# Designing a minibinder for the ATP synthase epsilon chain

The target is the ATP synthase epsilon chain: MNKFMLSITASSGEFYQGDCEDLTLPISDGIYGVQAGHNPVLVALHMGILHFVVDGKARDVLVGDGIAEVTPAYVMVLVDSAENPEDIDKNRAEAARIRAEERLQHKQSMHEYYQSKIALDRAMQRLQTAAKYKR

The starting minibinder is: MITEEEAEKILLKIIKKQIEKYKDQDLEEIEKGYKFLKKLAEVFPRWFGSTANYYLKIFEEELKKRR

Here is the predicted structure of the unmutated complex.
Amino acid sequence: MNKFMLSITASSGEFYQGDCEDLTLPISDGIYGVQAGHNPVLVALHMGILHFVVDGKARDVLVGDGIAEVTPAYVMVLVDSAENPEDIDKNRAEAARIRAEERLQHKQSMHEYYQSKIALDRAMQRLQTAAKYKR
Amino acid sequence: MITEEEAEKILLKIIKKQIEKYKDQDLEEIEKGYKFLKKLAEVFPRWFGSTANYYLKIFEEELKKRR
Repeated sequence: MNKFMLSITASSGEFYQGDCEDLTLPISDGIYGVQAGHNPVLVALHMGILHFVVDGKARDVLVGDGIAEVTPAYVMVLVDSAENPEDIDKNRAEAARIRAEERLQHKQSMHEYYQSKIALDRAMQRLQTAAKYKR
Repeated sequence: MITEEEAEKILLKIIKKQIEKYKDQDLEEIEKGYKFLKKLAEVFPRWFGSTANYYLKIFEEELKKRR
């Protein structure tokens, strides 16, 4: 398979740097696929699952909001958080879901509604990811 | 897809979160923040203008104070 360099950097430090054969980036409208030779583009990342393949092995990473710089030879990903799915703090994610749901039940402006919905979506994604990788 | 201006706003938001996170942290955590910002300047040089370099300088001065 054709390879490109993938770098995933989170606020906690370098999460991954190495070869990559196939990459799927989480965006607001779903997923964004990247392979070697992709035309240059800047992509805004939404909290979700970053999926990539190296040496025929797939890896999933839960990432927060960020950006990706895509070029034909490399992809550089910067996110505010990156976690292996098995490390997700389920109790904190459940509390965040509850707080977001409570905010959505109160009177709110259009801006507050979208902020609450974003928070709920983030909490739900964390819980779904944690459940997927639970034994 | 986003413009360069939108990418810079996202970068600045992430940088500000990093600085707030490290305000009261120990030396090891501050060094991690410095390495992160330095890596960002290498990876995203088009968006790492005077603002990003200013934050790098703040981290350098803080490291000097605590060593």

Every structure and outcome here is a computed prediction, and none comes from a binding measurement.

1. What does F36M do to the starting binder, the first template for changes? F36, in the binder's second helix, rests against target T9, A10, S11 and L78. The change is predicted to be neutral, and the template keeps F36. Methionine still reaches T9 and S11, which suggests that another sizeable nonpolar side chain can stand in for the ring.

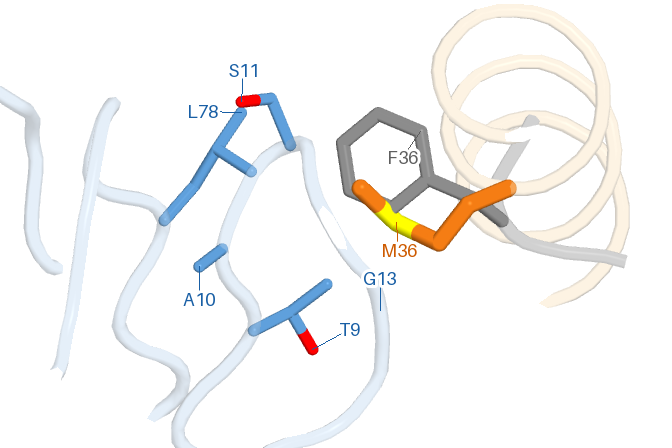
F36M is shown with the old side chain in gray, the new one in orange, and target T9, A10, S11 and L78 in blue. In every panel, a dashed line is a polar contact in that particular model; the text goes by what most predictions agree on, which may be fewer bonds.

2. How does D26T/F48L fare? Both residues lie in binder loops, and neither is in lasting contact with the target. The design ranks about level with the template, which stays as it is. The new threonine and leucine also stay clear of the target, so the pair seems to make little net difference to the interface.

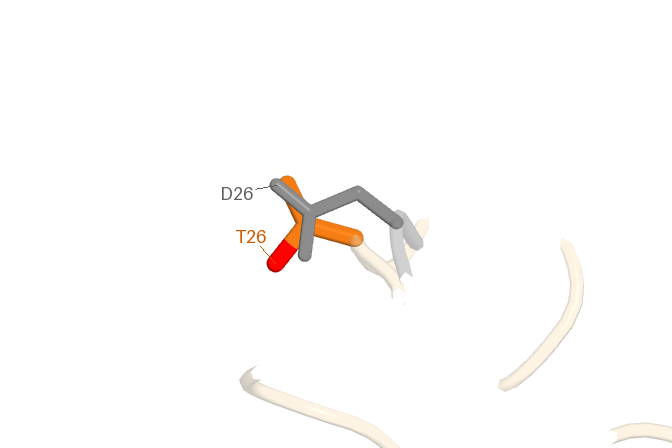
D26T is shown with the old binder laid onto the new pose and no target residue near enough to draw.

3. What comes of D24N/E28D? Binder D24 is in a loop and E28 is in the second helix, both without a steady target partner. Together the changes are predicted to be harmless, but they are not carried forward. One removes a charge and the other shortens an acidic side chain, and neither creates a contact.

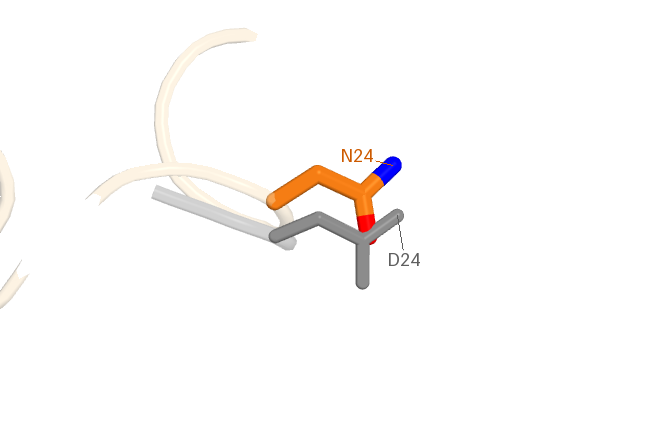
D24N is shown with the old binder overlaid on the new pose and no target residue within drawing range.

4. Does G33A alter the ranking? G33 lies in the binder's second helix and has no regular contact with the target. The prediction is neutral, so the template retains glycine. Alanine makes no contact either, and its general preference for helices brings no evident advantage here.

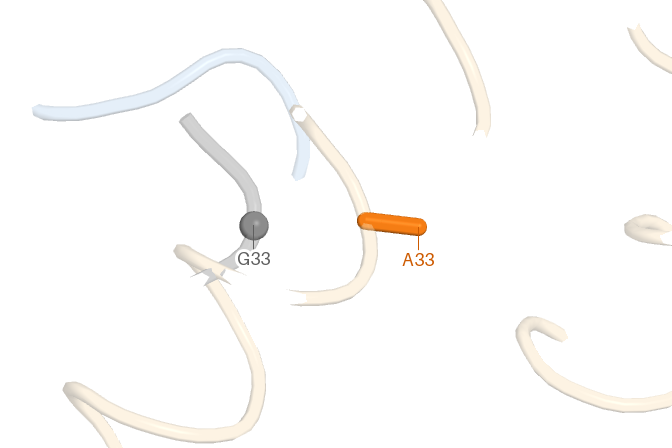
G33A is shown with no target residue close enough to appear.

5. What happens with I14L/W47E? I14, in the binder's first helix, touches target L78, while the loop residue W47 lies against target L42 and E69. The design ranks far better and becomes the template. L14 now meets target G66 and D80, and E47 keeps only the L42 contact. Elsewhere, binder I2 trades target V43 for I67, binder K32 and F36 gain target S12 and V79 respectively, and binder I10 leaves target G66 and I67. Different branching at position 14 or less bulk at 47 may let the binder settle more snugly, but neither change can be credited alone.

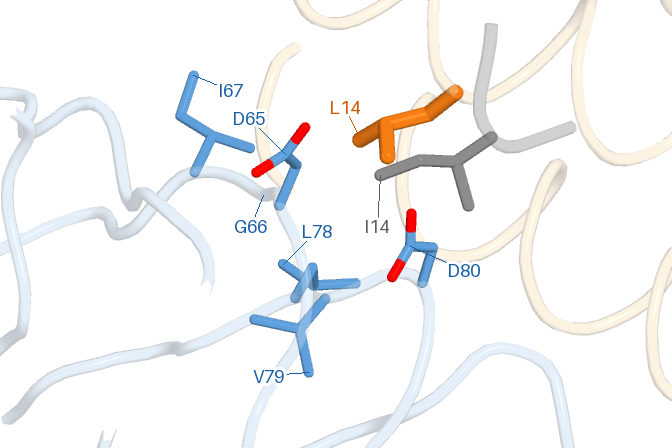
I14L is shown beside target D65, G66, I67, L78, V79 and D80.

6. How does this template respond to K17L/F44Y? K17, in the binder's first helix, forms a salt bridge with target D80, and the loop residue F44 now nestles among target L42, I67, A68, E69 and L78. The pair is predicted to be strongly deleterious and is dropped. No reliable bound arrangement emerges. Leucine cannot form the salt bridge, and tyrosine brings a hydroxyl into largely nonpolar surroundings, so either or both could be responsible.

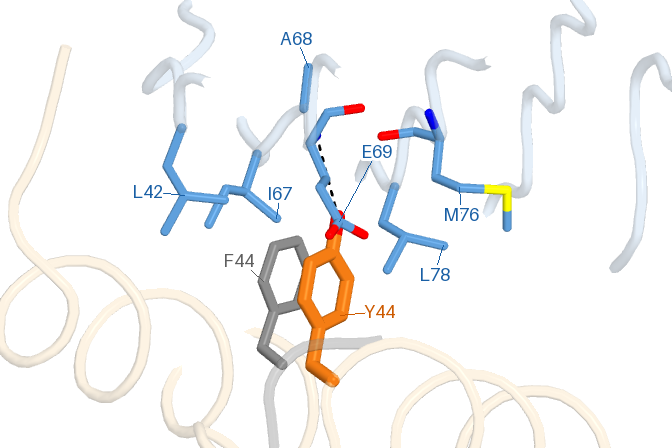
F44Y is shown among target L42, I67, A68, E69, M76 and L78.

7. What does D24N do on its own? This binder loop position still has no steady contact with the target. The design ranks worse, so D24 stays. Asparagine gains no partner, and the contacts do not explain the decline. The same change was tolerated alongside E28D in the earlier template, so its effect may depend on the surrounding sequence.

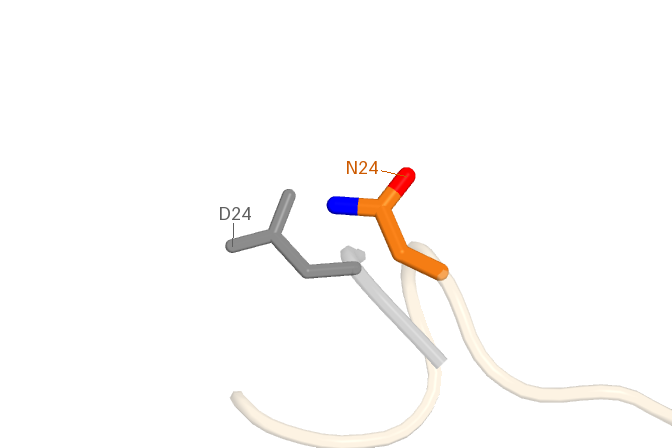
D24N is shown with no target residue near enough to include.

8. What follows from M1F? The binder's first residue sits in a loop and leans on target V41. The change is predicted to be harmful and is not kept. Phenylalanine maintains the V41 contact and also reaches target Y32, so an added contact need not mean a better design. A flexible chain may fit this spot more comfortably than a rigid ring.

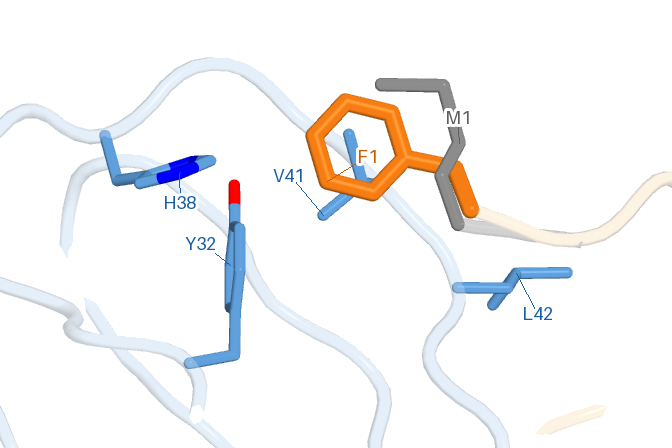
M1F is shown next to target Y32, H38, V41 and L42.

9. Where does M1I/A7E rank? Binder M1 touches target V41, and A7, in the first helix, just grazes target L42 and I67. It ranks far worse than the template and is set aside. The binder can no longer be placed with confidence. A larger, charged side chain beside nonpolar L42 and I67 is a plausible cause, though the branched isoleucine at position 1 may also contribute.

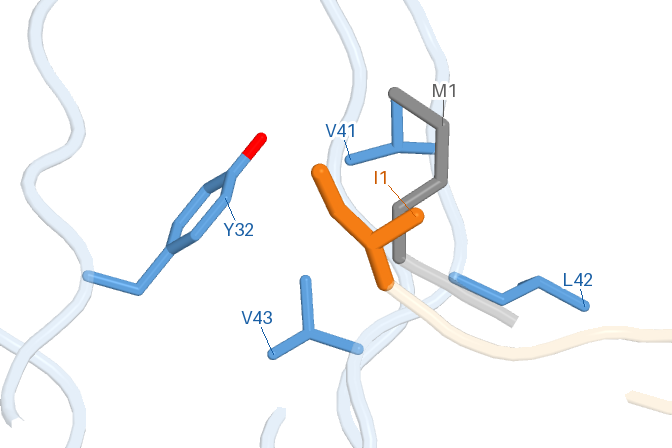
M1I is shown near target Y32, V41, L42 and V43, with the variant laid onto the earlier design's pose.

10. What is the effect of I2Y/K32L? Binder I2, in the opening loop, makes a backbone-to-backbone hydrogen bond with target L42 and contacts L42, A44 and I67. K32, in the second helix, touches target S12. The pair is predicted to be deleterious, and the template stands. Y2 contacts target V41, L42 and E69 and hydrogen-bonds to E69, but the backbone bond to L42 is gone. L32 meets target S11 and forms a backbone hydrogen bond with it. The binder shifts, and its losses include M1's contact with target V41 and K17's salt bridge to target D80. The new bonds apparently do not repay those losses.

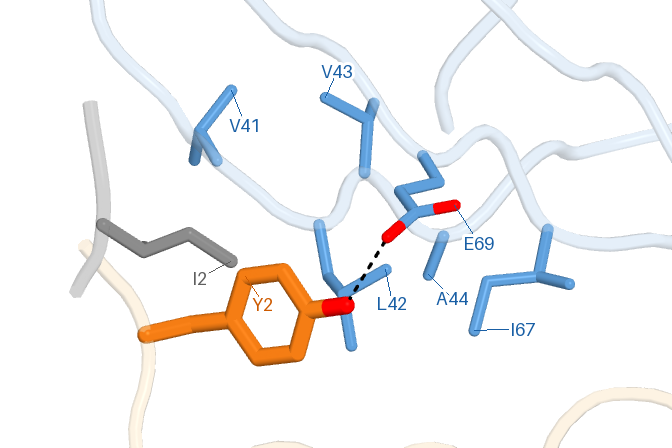
I2Y is shown with target V41, L42, V43, A44, I67 and E69.

11. How does F44K compare with the template? The binder's F44 ring lies among target L42, I67, A68, E69 and L78. The design ranks worse, and phenylalanine is retained. Lysine only brushes L42 and E69, while binder V43 loses target L78 and binder E47 loses target L42. A hydrogen bond appears between binder K39 and target T9, but it probably cannot make up for leaving a hydrophobic patch poorly covered.

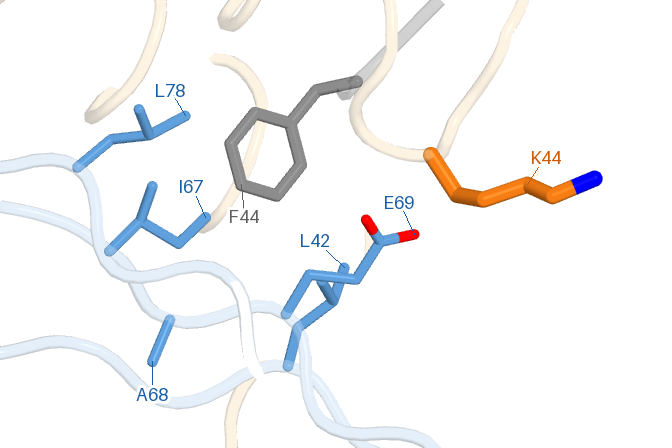
F44K is shown beside target L42, I67, A68, E69 and L78.

12. What does F36K/K39L do in the binder's second helix? F36 spans target T9, A10, S11, L78 and V79, and K39 lies along target L78. The pair is predicted to be very harmful and is discarded. There is no dependable pose from which to read new contacts. Since methionine was tolerated at position 36 in the starting binder, burying a charge there is a reasonable suspect, although K39L may share the blame.

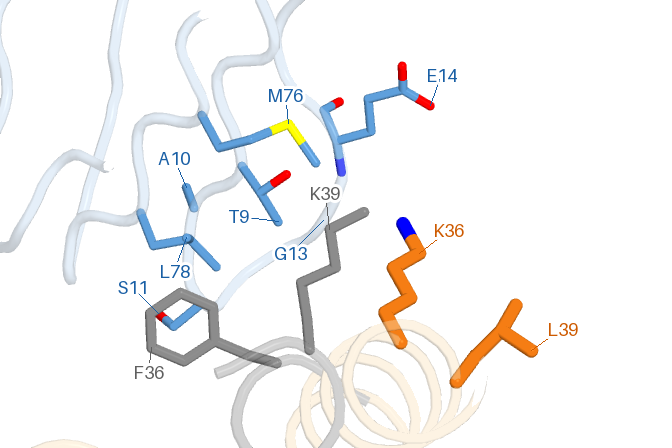
F36K/K39L is shown near target T9, A10, S11, M76 and L78, with the variant placed on the earlier design's pose.

13. What results from K32L/F44I? Binder K32 touches target S12, and binder F44 covers the patch around target L42, I67 and L78. This design ranks far worse and is not adopted. L32 still touches S12, but I44 has no steady hold on the target. The pose moves, giving binder K13 a salt bridge to target D65 while binder Q18, V43 and E47 lose target S11, M76 and L42 respectively. Hydrophobicity alone may be insufficient at position 44 without the ring's reach, though the effect of K32L cannot be separated out.

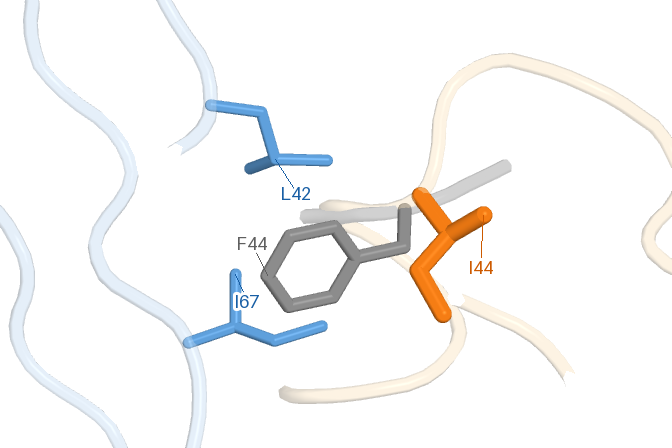
F44I is shown with target L42 and I67, with the old binder laid onto the new pose.

14. How does K32L/F36A turn out? Binder K32 contacts target S12, next to the T9, A10, S11, L78 and V79 surface beneath binder F36. The changes are predicted to be strongly deleterious, and neither is kept. The binder's position on the target becomes uncertain. Alanine is probably too small to fill the space the ring leaves, but K32L also appears in designs 10 and 13 and may carry its own cost.

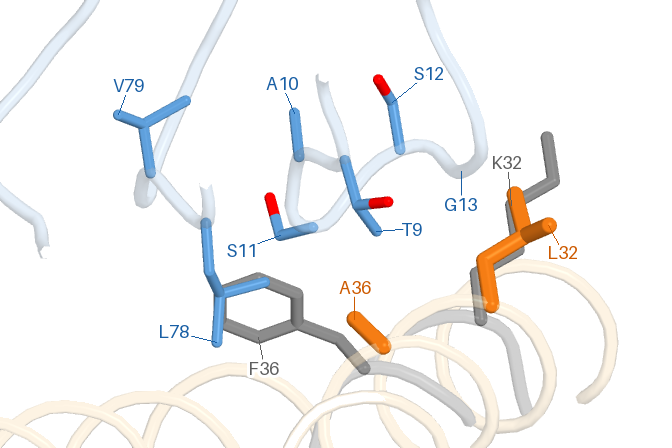
K32L/F36A is shown with target T9, A10, S11, S12, L78 and V79.

15. What happens with Q18E/L40M? Q18, in the binder's first helix, hydrogen-bonds to target S11, and L40, in the second, rests on target L78. The pair is predicted to be neutral, leaving the template unchanged. E18 preserves the hydrogen bond and M40 the nonpolar contact. Binder K21 gains a hydrogen bond to S11, while binder F36 loses target V79. Each replacement seems similar enough to do its predecessor's job.

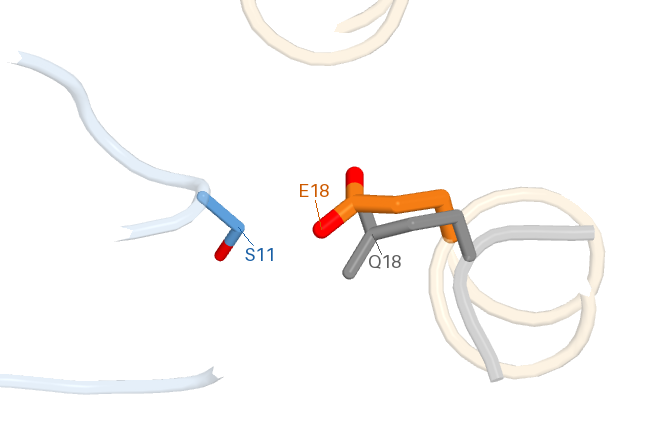
Q18E is shown next to target S11.

16. What does F36L/F44N do? Binder F36 covers target T9, A10, S11 and V79, binder F44 covers target L42 and I67 through E69, and both touch target L78. The design ranks far worse, so both rings remain. No trustworthy pose is found. Small, polar asparagine probably suits the patch under position 44 poorly, in line with the result for lysine, but leucine at 36 is not tested separately.

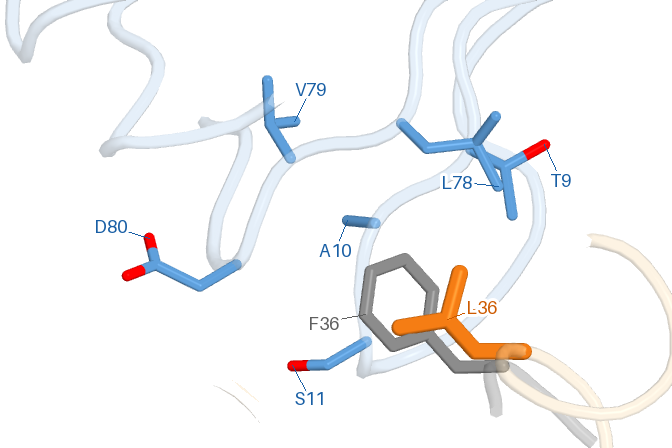
F36L is shown near target T9, A10, S11, L78, V79 and D80, with the variant overlaid on the earlier design's pose.

17. How does I2E/E47R fare? Binder I2 has its backbone bond to target L42 and contacts L42, A44 and I67, and binder E47 also touches L42. The pair is predicted to be very harmful and is left behind. E2 only skims target V41 and L42, and R47 hardly reaches L42. The binder shifts, losing the backbone bond and M1's contact with V41. Its K21 replaces K17 as the partner of target D80 but comes near the like charge of target R122. A charge at position 2 may dislodge the opening loop, though the charge reversal at 47 could matter too.

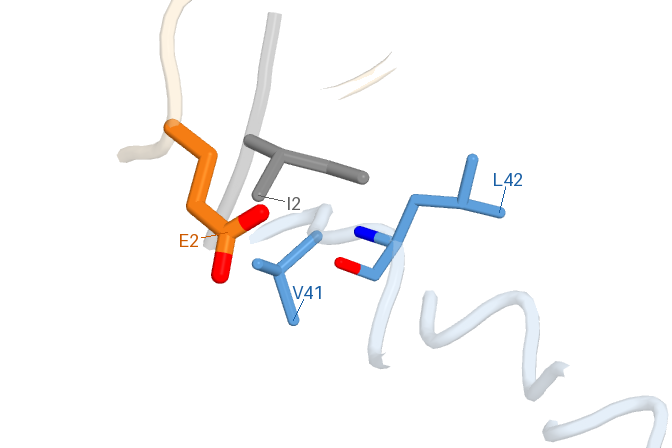
I2E is shown with target V41 and L42, with the old binder superimposed on the new pose.

18. What does D26T do by itself? D26 sits in a binder loop without a lasting target contact. The change is predicted to be beneficial, and this design becomes the template. Threonine also stays off the target, and binder L14 loses its contact with target D80, so the contacts offer no explanation. An effect on the loop's shape is possible. In design 2, the accompanying F48L or the different template may have hidden any benefit.

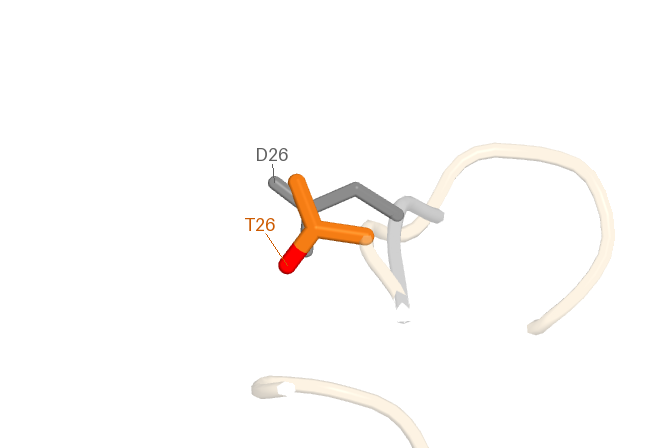
D26T is shown with no target residue close enough to draw.

19. What comes of M1W? At the start of the binder chain, M1 still leans on target V41. The design ranks far worse, and methionine stays. Tryptophan touches V41 as well, so the contacts alone do not account for the drop. Taken with M1F, the result suggests that bulky aromatic side chains fit this position poorly.

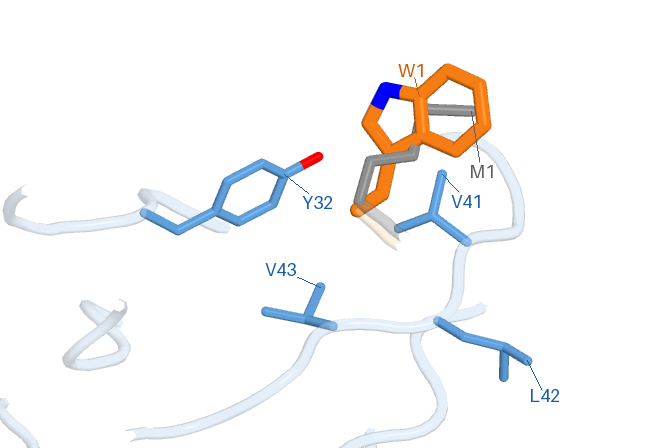
M1W is shown beside target Y32, V41, L42 and V43.

The best design overall is design 18, which carries I14L/D26T/W47E. It ranks far better than the starting binder, and its interface is predicted with confidence.

Its sequence is: MITEEEAEKILLKLIKKQIEKYKDQTLEEIEKGYKFLKKLAEVFPREFGSTANYYLKIFEEELKKRR

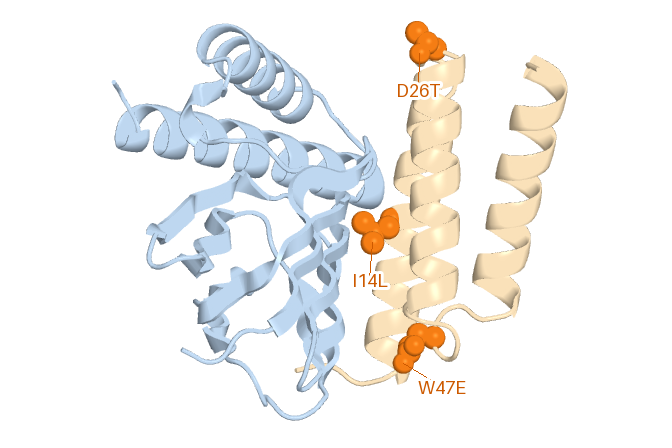
The whole final complex is shown with the target in pale blue, the binder in pale orange, and the side chains of I14L/D26T/W47E as orange spheres.

Against this target, the predictions favor nonpolar cover for the strand surface around target L42, I67 and L78. Binder position 44 does best with phenylalanine, and every design that replaces it ranks worse, although only lysine is tested alone. Position 36 suits a large nonpolar side chain over target T9 to S11, with methionine tolerated in the starting binder. Binder L40 and V43 add cover at target L78. In the opening loop, the predictions favor flexible M1 against target V41 and aliphatic I2 with its backbone bond to target L42.

Around this core, the favored design has polar partners: binder K17 for target D65 and D80, binder Q18 and K21 for target S11, and binder K39 for target S7 and T9. The predictions also favor binder L14 and E47 as a pair, and D24 and T26 away from the interface. They argue against aromatic rings at binder position 1 and lysine at 44. Less certainly, because these changes come in pairs, they also disfavor charges at 2, 7 or 36, tyrosine at 2, alanine at 36, and leucine in place of the lysines at 17, 32 or 39.